Q: The target is an HTH tetR-type domain-containing protein from Acinetobacter.

Target sequence: MNEVELDKNFKSSKEKAILETAYNLFKRQDYFRIGIDRIIEEAVVAKMTFYKYFPSKHQLILECLKYEIWIIQNTLNTRISSARPNGTMACLQTIYQWHLEQLSELDYRGNLIVKASIELSHLPEARLIIAVYNSWLFDLISILLEDLHITDKTLPQVIFNLLSGILLPTSLYVPCWSDIEYMITTVQTIKHPIN

Starting minibinder: MEEEKEAEEELLKKVKKFGFDSVEAYFDYKLAELKANLRATRPEFKSREEFKKTVKLVFSLLLLQFAPYRPLQERKEEYEEEIVKEIWDEQ

Predicted structure:
């Protein structure tokens, strides 16, 4: 986690406390179940201080969603860098493993992106934020498949949707890595048998 | 910082693998995608101020993907103003 040390700046420290408190609460519960009063109590801030930094619960939710995406992007980029010496397939595997690991969170009911897709789909701001994230993840998968000489446009879409499906809290048939790997190598063999 | 320079080099390698000549070329591609989505959602906003706020929000998120590339980070507010002008003011 990339925490900023702000021990000498109460305004910056209070804003961070509110955001991180809300973020952790929203991870465990639906957005609509967490009220401002609970957030200010757990963040140990006054209600007026809350509104100074976040004019509404809506704005706080959007900032928490951005924060989740930032965490995911940094985590996946770090994992891919660590996996890169073991080859491109290992990079794809670590993306899969990250998705699977989300299911192990206490009281998992979807990550913040999944929840926003359901609870906040009526908000254009939320849909735009989600679209930026989805485009990033799709490009990441596509680039890794191109490193394996797979230029097929269908396979990135299939893998992206399979990984997204893992995050649904009611998923019944989560694919194992060997199924995904088999699909990738089968496409690779058919399209580029010499390589 | 060495970590920042290493991240910029990794970004450039990624961009070139995707078929773009530069970080700016890839950014232009992603920006066009964001603008298309903003245009599609524009009718749902009731005011310029709501739209501008959203542009700041989502553009800052896009820029996170380009964190090690300072020329884009330094022009953040310029891009935000240009997006609002192009999509809201010129509609």
């Amino acid at each position: 986690m990339n925490e900023v040390e702000l021990d000498k700046n109460f305004k910056s420290s209070k804003e961070k406390a509110i955001l991180e408190t809300a973020y952790n609460l929203f991870k465990r519960q639906d957005y609509f179940r967490i009220g401002i009063d609970r957030i200010i109590e757990e963040a140990v801030v006054a209600k007026m201080t809350f509104y100074k930094y976040f004019p509404s619960k809506h704005q706080l939710i959007l900032e928490c969603l951005k924060y989740e995406i930032w965490i995911i992007q940094n985590t996946l980029n770090t994992r891919i860098s660590s996996a890169r010496p073991n080859g491109t397939m290992a990079c794809l595997q670590t993306i899969y493993q990250w998705h699977l690991e989300q299911l192990s969170e206490l009281d998992y009911r979807g990550n913040l992106i999944v929840k926003a897709s359901i609870e906040l789909s009526h908000l254009p701001e939320a849909r735009l934020i989600i679209a930026v994230y989805n485009s990033w993840l799709f490009d990441l998968i596509s680039i890794l498949l191109e490193d394996l000489h797979i230029t097929d446009k269908t396979l990135p879409q299939v893998i992206f949707n399979l990984l997204s499906g893992i995050l649904l809290p009611t998923s019944l048939y989560v694919p194992c890595w060997s199924d995904i790997e088999y699909m990738i190598t089968t496409v690779q063999t058919i399209k580029h048998p010499i390589n | 910082m060495e970590e920042e320079k290493e991240a910029e080099e990794e970004l450039l390698k990624k961009v070139k693998k995707f078929g773009f000549d530069s970080v700016e070329a890839y950014f232009d591609y992603k920006l066009a995608e964001l603008k298309a989505n903003l245009r599609a959602t524009r009718p749902e906003f009731k005011s310029r101020e709501e739209f501008k706020k959203t542009v700041k929000l989502v553009f800052s998120l896009l820029l996170l993907q380009f964190a090690p590339y300072r020329p884009l980070q330094e022009r953040k507010e310029e891009y935000e103003e240009e997006i609002v002008k192009e999509i809201w003011d010129e509609q």

A: Every structure and outcome here is computed rather than measured.

Q: Can I make the binder substitution F18L without losing binding?

A: Yes, binding is predicted to improve. In helix 1, leucine rests against target D139 and I143 as phenylalanine did, and binder T41 gains contact with target P124. The smaller side chain may let the helices settle better. This variant becomes the current lead.

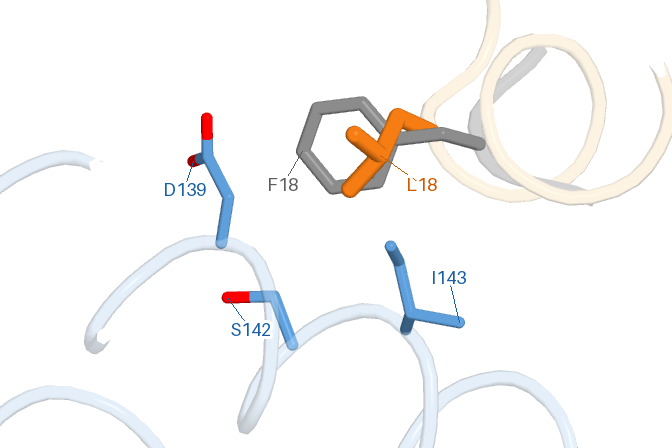
F18L near target D139, S142 and I143, with the old side chain gray, the new one orange and target residues blue. These views use one predicted model apiece and draw its polar contacts as dashes; only those that persist from model to model count as bonds in the text.

Q: Would Y26W with F59V bind any differently from the current lead?

A: Yes, more weakly in the prediction. In helix 2, Y26 hydrogen-bonds to target D139, whereas tryptophan, lacking the hydroxyl, only grazes it. Binder L18 also loses D139. Position 59, in helix 3, has no steady target contact either way, so Y26W is the likelier cause.

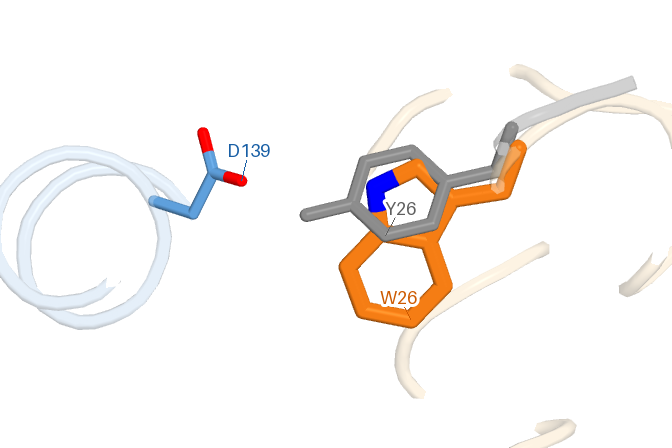
Y26W beside target D139.

Q: Any binding benefit from N37D with P43S?

A: No predicted benefit, and no harm. Both lie in helix 2. Either residue at 37 only brushes target L128 and A131, and neither at 43 engages the target steadily. The current lead stays.

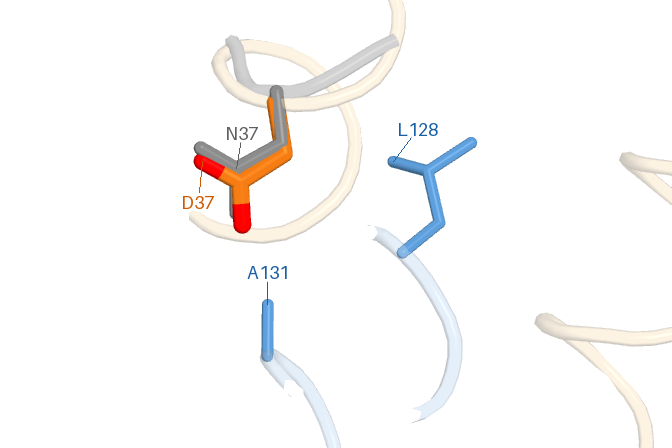
N37D near target L128 and A131.

Q: Does L57M bring stronger binding?

A: No, modelled binding about matches the current lead. In helix 3, methionine keeps leucine's contacts with target L62, K66 and I129 and adds a backbone hydrogen bond with K66. The two similarly sized hydrophobic residues seem interchangeable, and L57 stays.

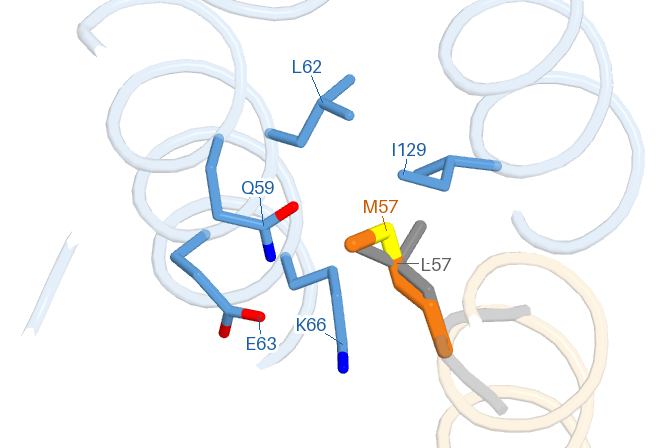
L57M among target Q59, L62, E63, K66 and I129.

Q: In the model, does L61Y tighten or loosen the complex?

A: It loosens the modelled complex. In helix 3, L61 meets target I69, I129 and V132. Tyrosine hydrogen-bonds to the backbone of target L62 and K66 but gives up V132, while binder F45, L57 and V58 lose contacts. The ring may be too bulky for this hydrophobic patch.

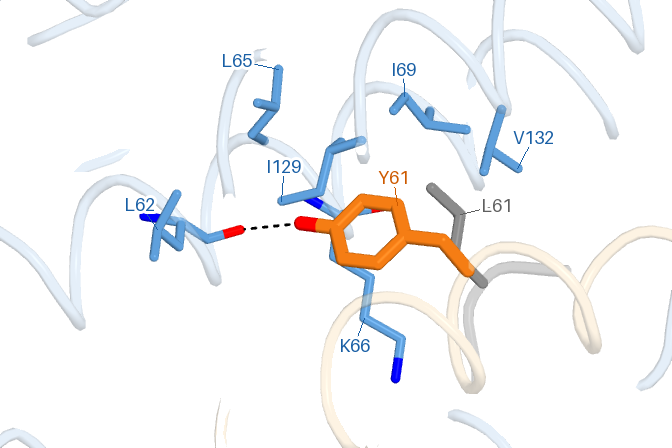
L61Y among target L62, L65, K66, I69, I129 and V132.

Q: Can I introduce S60K without sacrificing binding?

A: No, binding is expected to drop. S60, in helix 3, hydrogen-bonds to target K66. Lysine replaces that bond with a neighbouring positive charge, probably a repulsive one, and binder L64 loses contact with target W70.

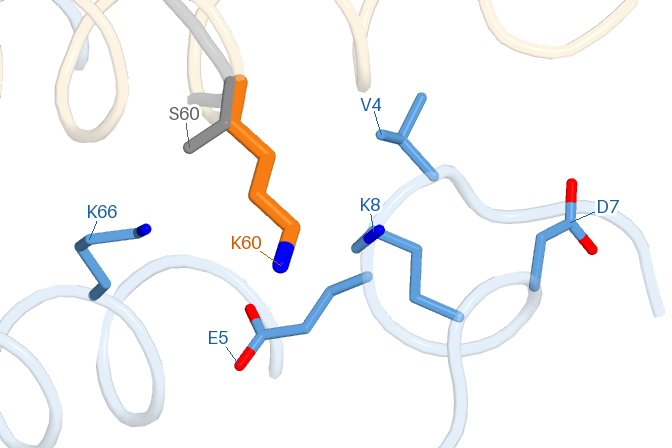
S60K near target K66, with V4, E5, D7 and K8 also drawn.

Q: Would V15A with F59V change how the binder holds the target?

A: Essentially no, by the prediction, so neither is kept. Position 15, in helix 1, and position 59 lack steady target contacts before and after. Since F59V is tolerated here, the earlier loss points further toward Y26W.

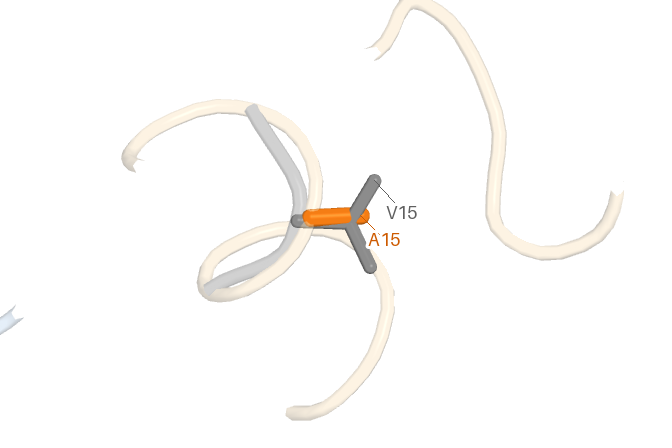
V15A, with no target residue close enough to draw.

Q: Any benefit from T41V with L61V?

A: Yes, a predicted benefit. In helix 2, V41 keeps threonine's contacts with target P124 and L128, offering these nonpolar residues a methyl in place of a hydroxyl. V61 retains target I69, I129 and V132 and adds K66. Binder L62 now reaches target V132 and binder L64 reaches target K66, although binder L57 and V58 give up contacts. Helix 3 may sit more snugly, but the credit belongs to the pair, and both join the current lead.

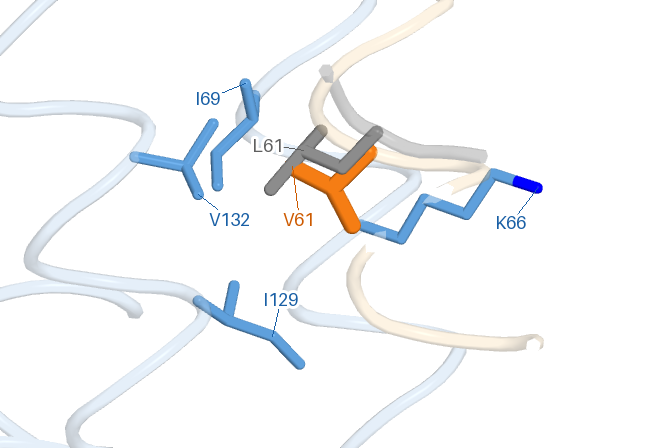
L61V among target K66, I69, I129 and V132.

Q: Does K30Y strengthen binding?

A: No, predicted binding weakens. K30, in helix 2, hydrogen-bonds to target S135 and forms a salt bridge with target D139. Tyrosine hydrogen-bonds to D139 and the S135 backbone but has no positive charge, and binder Y26 loses its hold on D139. That aspartate seems to prefer a charged partner here.

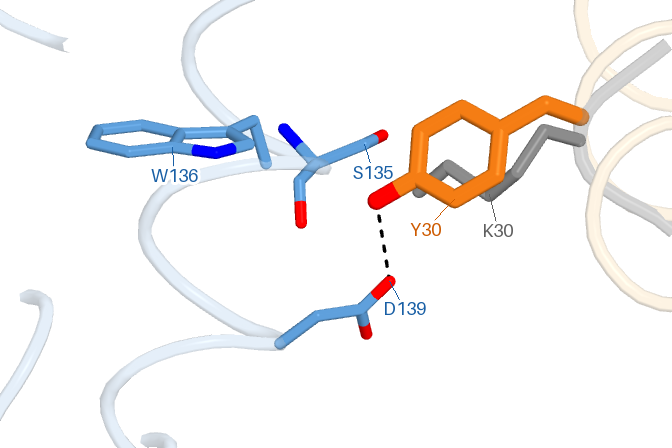
K30Y beside target S135, W136 and D139.

Q: Does E33A with E44P tighten or loosen the complex?

A: The computed complex loosens. Both sit in helix 2. Alanine loses E33's hydrogen bond to target S135. Proline still touches target P124 but loses E44's salt bridge to target R127, and binder F45 slips off P124. Either substitution, or both, could be responsible.

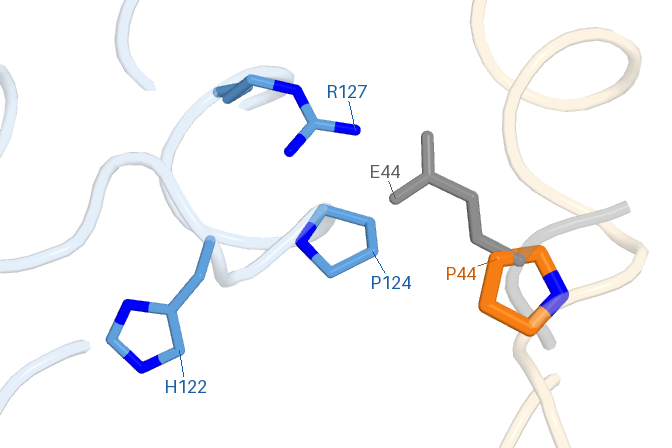
E44P near target H122, P124 and R127.

Q: Can I use K30E with E44D and keep the binding?

A: No, the model expects it to fall. E30 still hydrogen-bonds to target S135, but the salt bridge to D139 gives way to two nearby negative charges. D44 keeps the bridge to target R127 while losing P124. The charge reversal looks more damaging, though this pair alone cannot show that.

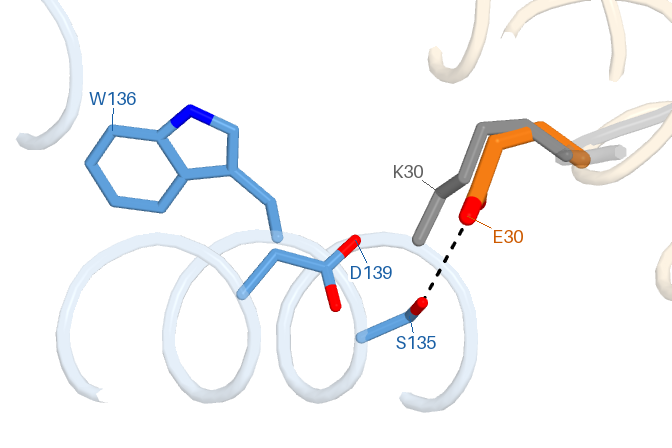
K30E beside target S135, W136 and D139.

Q: Would A36E with I87V bind any differently?

A: No, about the same in the model. Positions 36, in helix 2, and 87, in helix 4, make no steady target contact before or after. The current lead stays.

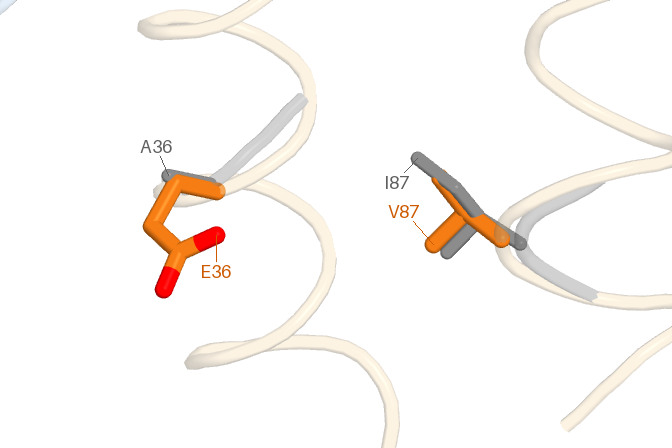
A36E and I87V, with no target residue near enough to draw.

Q: Any benefit from E44D alone?

A: Neither benefit nor harm is predicted, and E44 stays. The shorter aspartate loses target P124 but preserves the salt bridge to R127, so that P124 contact seems dispensable. This also points to K30E as the cause of the loss when the two are combined.

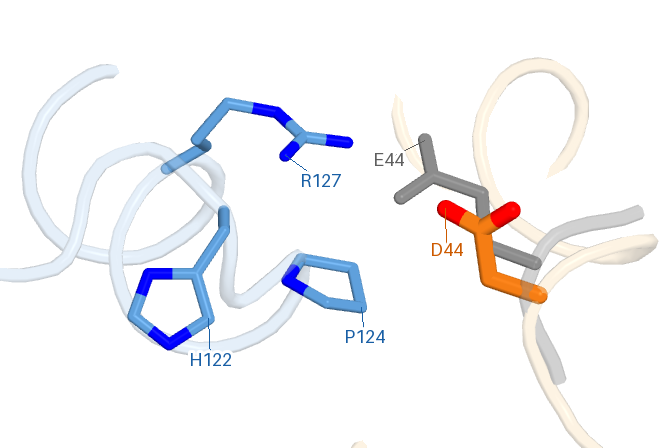
E44D near target H122, P124 and R127.

Q: Does L18F with V61L give stronger binding than the current lead?

A: No, modelled binding weakens. These reversions keep the same partners: target D139 and I143 for position 18, and target K66, I69, I129 and V132 for position 61. However, binder K14 loses its packing against target I143, as does K17 against D147 and Y26 against D139. The larger side chains may shift the fit, though their separate effects are unresolved.

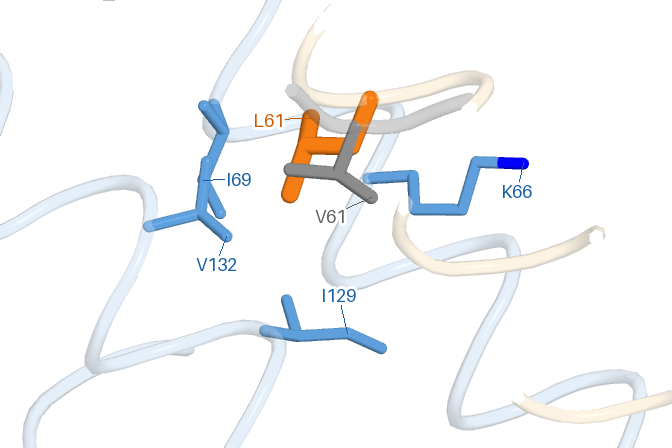
V61L among target K66, I69, I129 and V132.

Q: With V41 and V61 in place, does L57M tighten or loosen the complex?

A: Neither; the modelled complex is about as tight. Methionine keeps leucine's contacts with target L62 and I129 and adds E63, to no evident advantage. L57 stays.

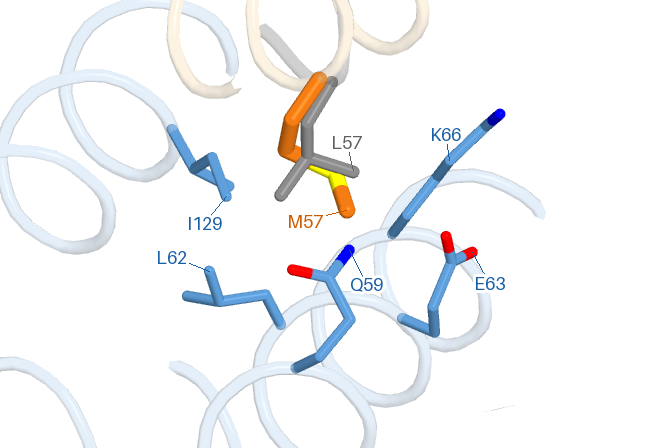
L57M beside target Q59, L62, E63, K66 and I129.

Q: Which design is best overall?

A: The one carrying F18L, T41V and L61V. It is predicted to bind far better than the start, with a confidently modelled interface.

Final sequence: MEEEKEAEEELLKKVKKLGFDSVEAYFDYKLAELKANLRAVRPEFKSREEFKKTVKLVFSVLLLQFAPYRPLQERKEEYEEEIVKEIWDEQ

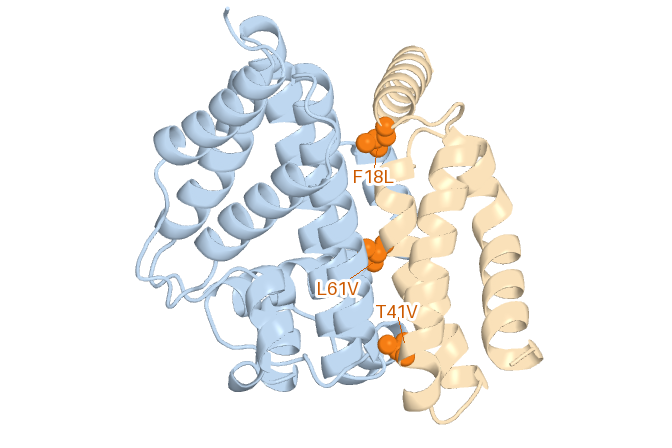
The final complex, with the target pale blue, the binder pale orange and side chains that differ from the start as orange spheres.

Q: What does this target want from a binder?

A: The predictions favor modestly sized hydrophobic side chains: leucine at 18 against target I143, leucine or methionine at 57 against target L62 and I129, and valines at 41 and 61, a gain seen as a pair, against target P124, L128, I69, I129 and V132. Binder L38, F45, V58, L62 and L64 complete the modelled packing but are never varied.

They also favor matched polar partners: binder Y26 and K30 for target D139, and S60 for target K66. Keeping E33 for target S135 and an acid at 44 for target R127 is prudent, though those bonds are only removed together.

The predictions disfavor aromatic bulk at 18 and 61, a positive charge at 60, tyrosine or glutamate at 30, and probably tryptophan at 26. Substitutions tried away from the interface offer no predicted gain.